# Shaping a minibinder for archaeal elongation factor 1-beta

The target was elongation factor 1-beta from Aeropyrum pernix, a nucleotide exchange factor in protein synthesis. Its site comprised strands and two neighbouring loops, with both hydrophobic and acidic side chains.

Target sequence: MARVAVVVKVYPDDVSIDPKTLAERIKSKLPSGYEVLAEGEEPIAFGLKALKLVIAMNEDTEGGTEEVEQLLKNIEGVQEVEVENVSRMQ

The binder was a 64-residue minibinder of three helices.

Starting sequence: SSEERRRELFEELMSMVPEVLEKADPRVKRIILRTARQVRGRGVEAFSEEELEEMLEEHRRIAQ

The predicted pose of the binder on its target:
């Protein structure tokens, strides 16, 4: 079962939204086939922080990262999602 | 002094707002501007020296 690691940056829609809260929301809503492998924060400006995630998914997922991007964008408090990297897991 | 240093950091931070907005990802410029206005409105007393130093460090990376 070949998987890929997708590095995403998740931008909150307001400075008051804690990246850890976003991470927990995302973990609770990811369907089977997706797994959060790592999480971190990246400062943007003025105390605003992006959430960074490494998400494992099946290599053969139809549409590539489109499904996970859309799922993340629909999470409460998410303004925007950026896929920074997709790497095959070995 | 600590108070004098905080004022210097805050003024420098606010002076960088135009450059930070210009170089920021277009998708988040509105959020950054709103946050910058909130920071200016709260004033220097709302922030520790460490918080101001961290924000300023972030802004210098953006300006590079």

All structures and binding effects described here were computed, not observed in experiments. Each step applied its edits to the current lead, the best design up to that point.

## 1. L13F

L13F ranked far worse than the starting design. Binder L13, in helix 1, had rested against the target loop residue F46. The variant had no reliable binding pose, so crowding by the larger ring remained only a plausible explanation.

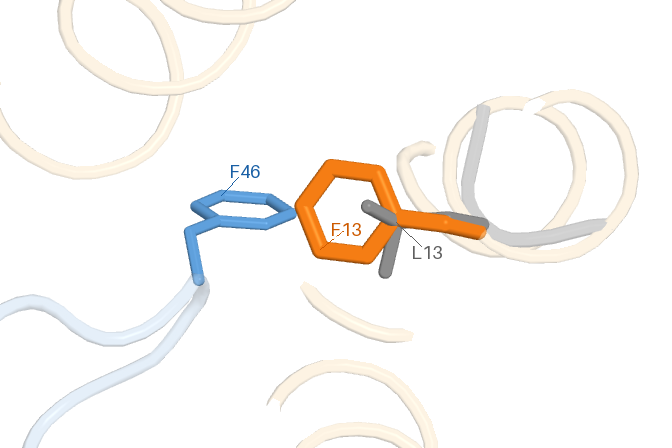
L13F beside target F46, with the old side chain gray, the new one orange and target residues blue. Only one of the repeated predictions is pictured each time, with dashes for its possible hydrogen bonds; the description keeps to bonds found in a majority of the models.

## 2. M14L+V17I+V28E+R34Y

The combination M14L+V17I+V28E+R34Y was predicted to bind far worse. Binder M14 and V17 had touched target F46, and binder V28, in a loop, had lain against target Y11. In helix 2, R34 had formed a salt bridge with target D14 and a hydrogen bond to the D13 backbone. No convincing complex emerged, and no single edit could be blamed.

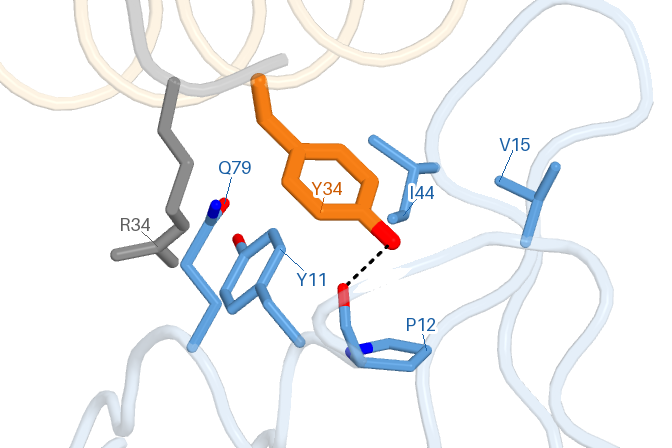
R34Y with target Y11, P12, V15, I44 and Q79.

## 3. I31R

Predicted affinity was far lower with I31R. The isoleucine, in helix 2, had packed against target L48 and Q79. A long, charged side chain may have suited that spot poorly, although the variant's placement was too uncertain to tell.

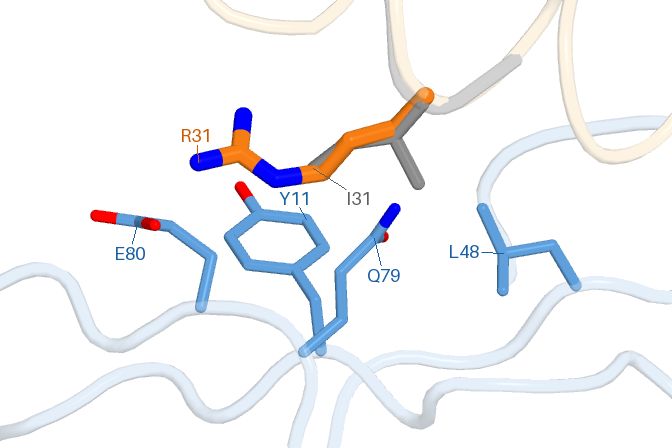
I31R with target Y11, L48, Q79 and E80.

## 4. D25S+V28T+I31T+A36G

D25S+V28T+I31T+A36G ranked about the same and was not kept. Serine removed a negative charge near target E82, while binder T28 and T31 hydrogen-bonded to target Y11 and Q79, respectively. However, binder G36 scarcely reached target F46, binder I32 lost that ring, and binder R27 lost its salt bridge to target E82. Gains and losses may have cancelled.

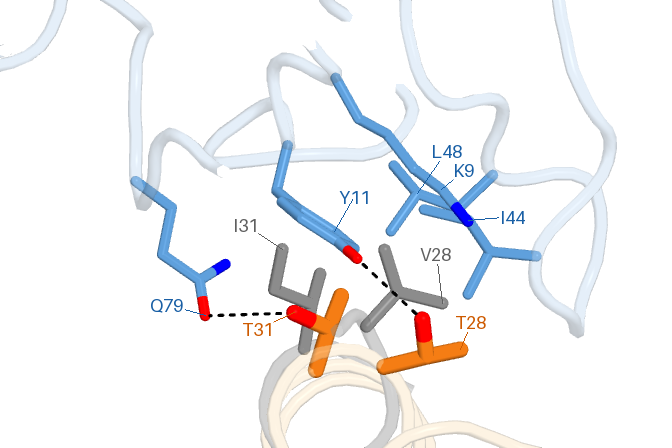
I31T and V28T with target K9, Y11, I44, L48 and Q79.

## 5. L13Y

L13Y was predicted to bind far worse. As with phenylalanine, replacing the leucine beside target F46 left no dependable pose. The two results suggested that an aromatic ring fitted poorly at binder position 13, with or without a hydroxyl.

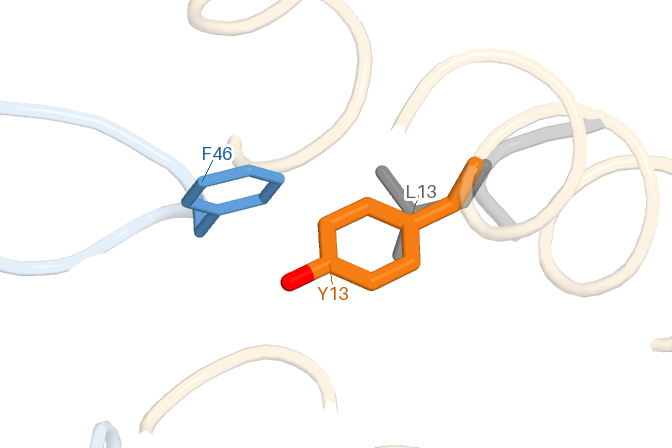
L13Y beside target F46.

## 6. V20Y+T35L

V20Y+T35L ranked worse. In helix 1, V20 had only grazed target A45 and F46, whereas tyrosine packed against both and hydrogen-bonded to the F46 backbone. In helix 2, T35 had touched target V15 and F46, while leucine met D14, V15 and L48. The binder shifted, losing its M14 contact with target F46 and its R27 salt bridge, which may have outweighed the local gains.

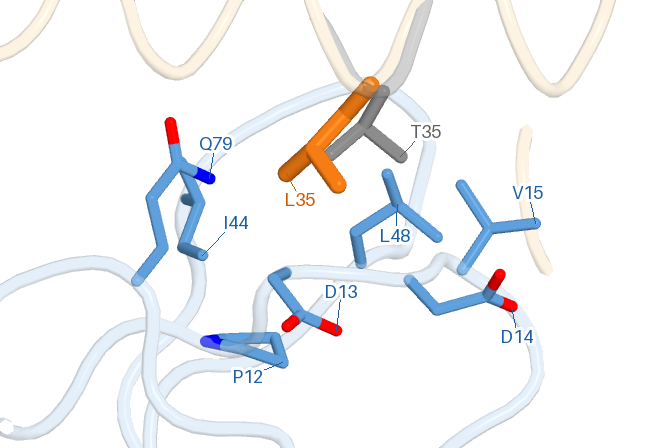
T35L with nearby target residues, including D14, V15 and L48.

## 7. E58V

E58V was predicted to bind far better, and the variant became the current lead. Both side chains, in helix 3, lay against target P43, so the contacts alone did not explain the gain. Valine probably made a better partner for the nonpolar proline ring, avoiding the cost of stripping water from a carboxylate.

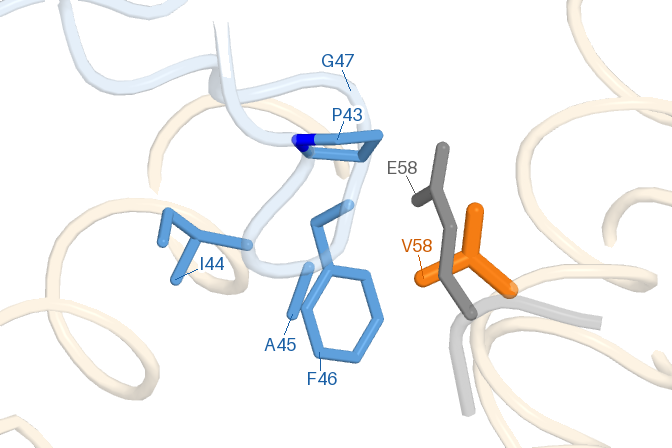
E58V with target P43, I44, A45, F46 and G47.

## 8. A36I+M55Y

A36I+M55Y ranked far worse than the new lead. Binder position 36, in helix 2, still touched target F46, and position 55, in helix 3, still touched F46 and G47. Binder I32 and V39, however, lost their contacts with F46. The two larger side chains together may have crowded the space around that ring.

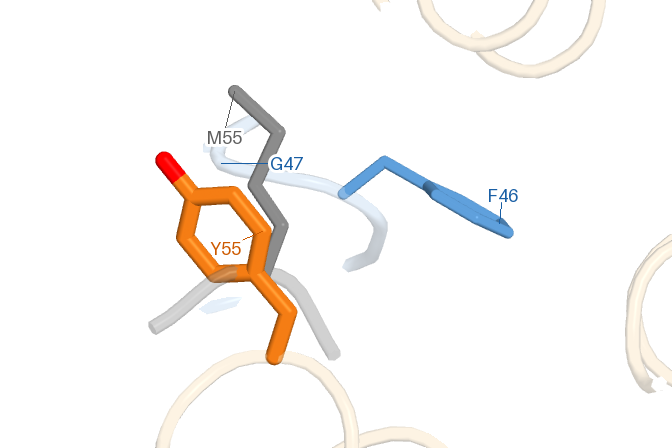
M55Y beside target F46 and G47.

## 9. E4A+S15G+E19A+L56I

With E4A+S15G+E19A+L56I, predicted affinity was probably lower. None of these positions, three in helix 1 and one in helix 3, touched the target consistently before or after. Any effect was presumably indirect: binder M14 and V39 lost contact with target F46, although V20 gained it.

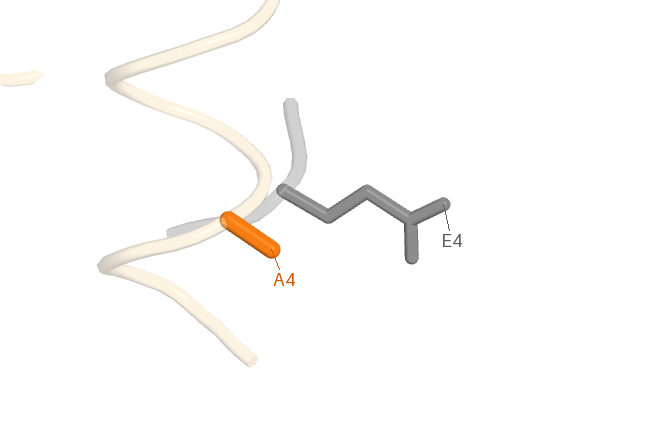
E4A, with no target residue close enough to be drawn.

## 10. I31T

On its own, I31T probably ranked worse. In the current lead, binder I31 lay across target Y11, Q79 and E80, whereas threonine touched L48 and hydrogen-bonded to Q79. The polar bond apparently did not repay the lost packing.

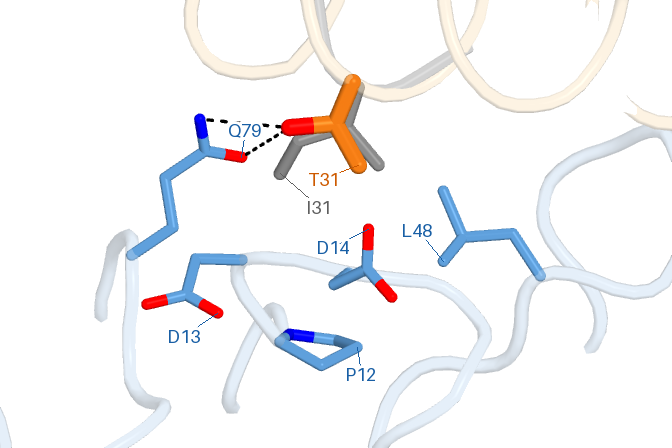
I31T with target P12, D13, D14, L48 and Q79.

## 11. R27K+R42Y

R27K+R42Y was predicted to bind better and was carried forward. In the binder loop, lysine preserved the salt bridge to target E82. In helix 2, R42 had paired with target D14 and hydrogen-bonded to S16, while tyrosine hydrogen-bonded to D14 and packed against D14 and V15. That packing may have helped, but this step did not separate the edits.

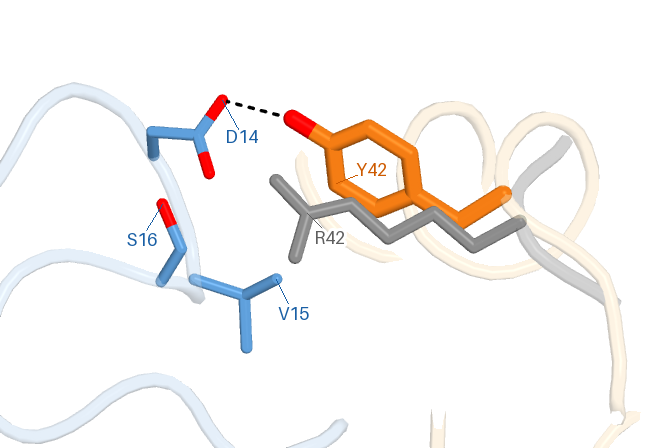
R42Y with target D14, V15 and S16.

## 12. Q38M+H59N

Q38M+H59N ranked far worse. Binder Q38, in helix 2, had hydrogen-bonded to the backbone of target D13 and V15, whereas methionine merely touched V15. In helix 3, asparagine retained the histidine's packing and backbone hydrogen bond with target F46 but lost A45. The salt bridge from binder K27 also disappeared. Losing the glutamine's bonds was a plausible cost, though not an isolated one.

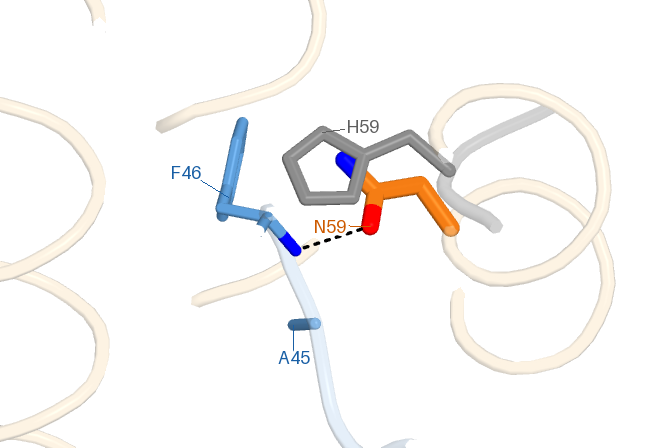
H59N beside target A45 and F46.

## 13. Y42R

The reversion Y42R probably ranked worse, so tyrosine stayed. Arginine recovered its bonds to target D14 and S16 but gave up the ring's packing against D14 and V15. Because binder K27 remained, this tentatively credited tyrosine with some of the gain in step 11.

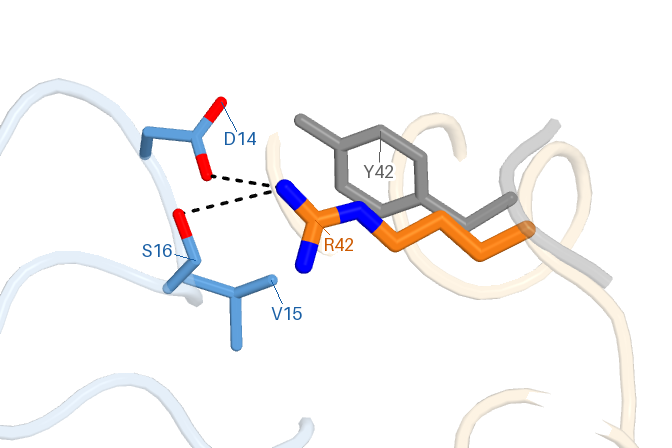
Y42R with target D14, V15 and S16.

## 14. V17M+V20W

Predicted affinity was lower for V17M+V20W. Both helix 1 valines had touched target F46. Methionine kept that contact, but tryptophan only brushed target I44, and binder V28 lost target Y11. As in step 6, a large aromatic at position 20 accompanied a setback, though neither was tested alone.

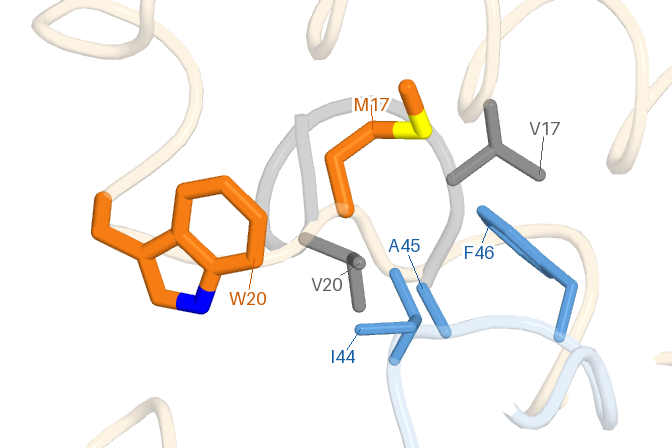
V17M and V20W with target I44, A45 and F46.

## 15. L13I+R30T+Q38Y+E54Q

L13I+R30T+Q38Y+E54Q was predicted to bind far worse. Binder I13 still met target F46, and position 54 made no lasting contact either way. Threonine removed the salt bridge from binder R30 to target E80, while tyrosine gave up the glutamine's backbone hydrogen bonds and hardly reached target D14. Either polar loss could have contributed.

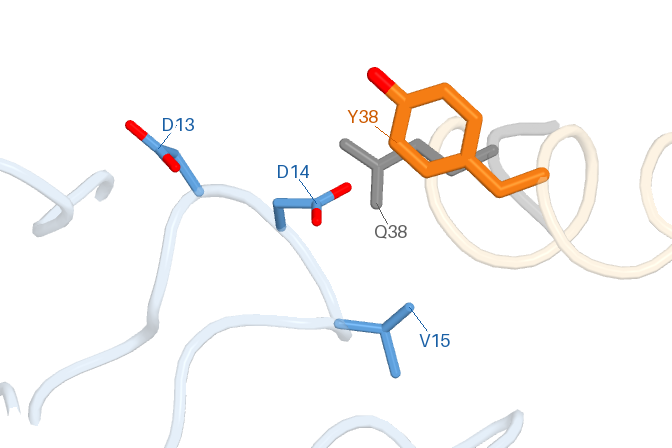
Q38Y with target D13, D14 and V15.

## 16. S15G+V17W+Y42R+H59N

S15G+V17W+Y42R+H59N ranked slightly better and became the current lead. Binder G15 made no regular target contact, W17 took over valine's packing against target F46, and N59 kept the hydrogen bond to the F46 backbone. Binder R42 bonded to target D14 and S16 and now also touched V15. Elsewhere, binder T35, V39 and I62 gained contacts with target L48, V15 and A45, respectively.

Three of these edits had appeared in variants that ranked worse or probably worse, so their effects may have depended on their neighbours.

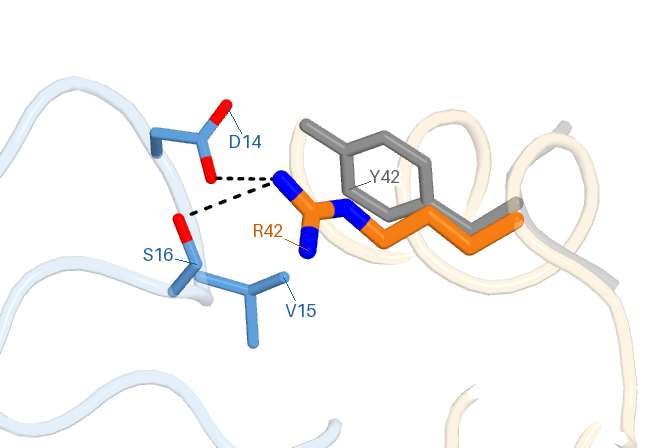
Y42R in the four-edit variant, with target D14, V15 and S16.

## 17. A36M+N59R

A36M+N59R gave far lower predicted affinity. Methionine still touched target F46, but arginine lost both the asparagine's packing and its hydrogen bond to that residue. The missing bond, crowding at binder position 36 as suspected in step 8, or both could have been responsible.

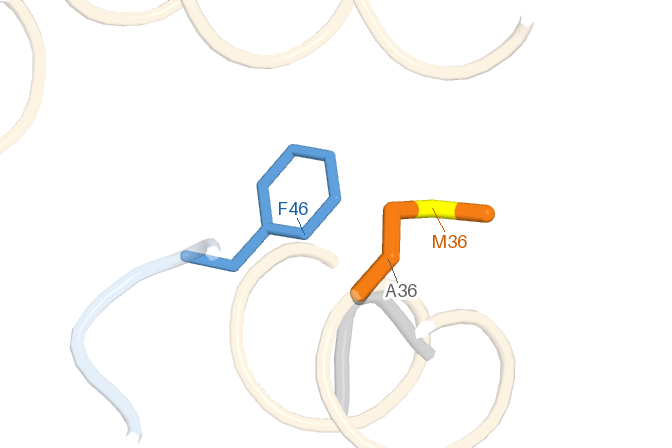
A36M beside target F46.

## 18. W17V+K29R

W17V+K29R left the ranking essentially unchanged and was not adopted. Neither side chain at position 29, in helix 2, engaged the target steadily. Valine touched target F46 as tryptophan had, and binder M14 regained that ring, perhaps compensating for the lost bulk. Tryptophan therefore seemed dispensable.

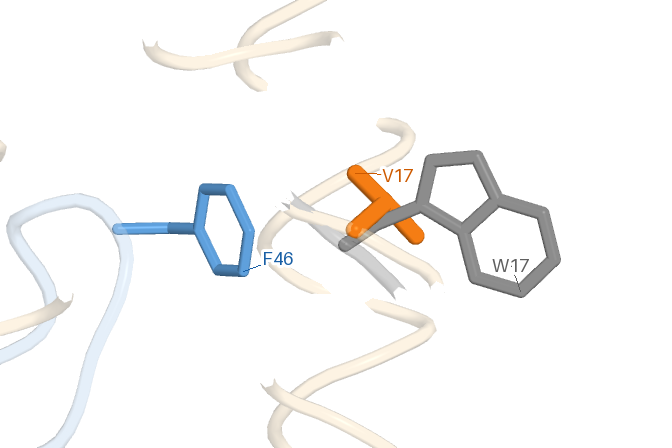
W17V beside target F46.

## What the predictions favored

The best design came from step 16 and was predicted to bind far better than the start, with a confidently modelled interface. It carried S15G+V17W+R27K+E58V+H59N.

Final sequence: SSEERRRELFEELMGMWPEVLEKADPKVKRIILRTARQVRGRGVEAFSEEELEEMLEVNRRIAQ

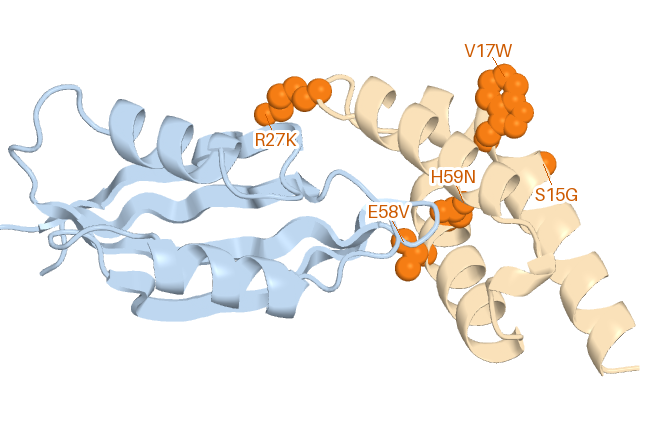
The final complex, with the target pale blue, the binder pale orange and side chains that differ from the start as orange spheres.

The predictions favored a largely hydrophobic pocket around target F46, built from binder positions 13, 17, 20, 32, 35, 36, 39 and 55. Leucine suited position 13, small residues suited 20 and 36, and 17 accepted valine or tryptophan. Beside this pocket, valine at 58 against target P43 gave the clearest single gain, and isoleucine was the preferred residue at 31, against target Y11, Q79 and E80.

The favored polar contacts came from glutamine at binder 38 and arginine at 34, both bonding to the backbone of the target's D13 loop, and from histidine or asparagine at 59, bonding to the target F46 backbone. A basic residue at binder 27 faced target E82, and arginine or tyrosine at 42 engaged target D14.

The predictions argued against aromatics at binder 13, arginine at 31 and glutamate at 58. Less certainly, because those edits came in groups, they also disfavored extra bulk at 20 or 36 and replacements that removed the backbone hydrogen bonds made by 38 or 59.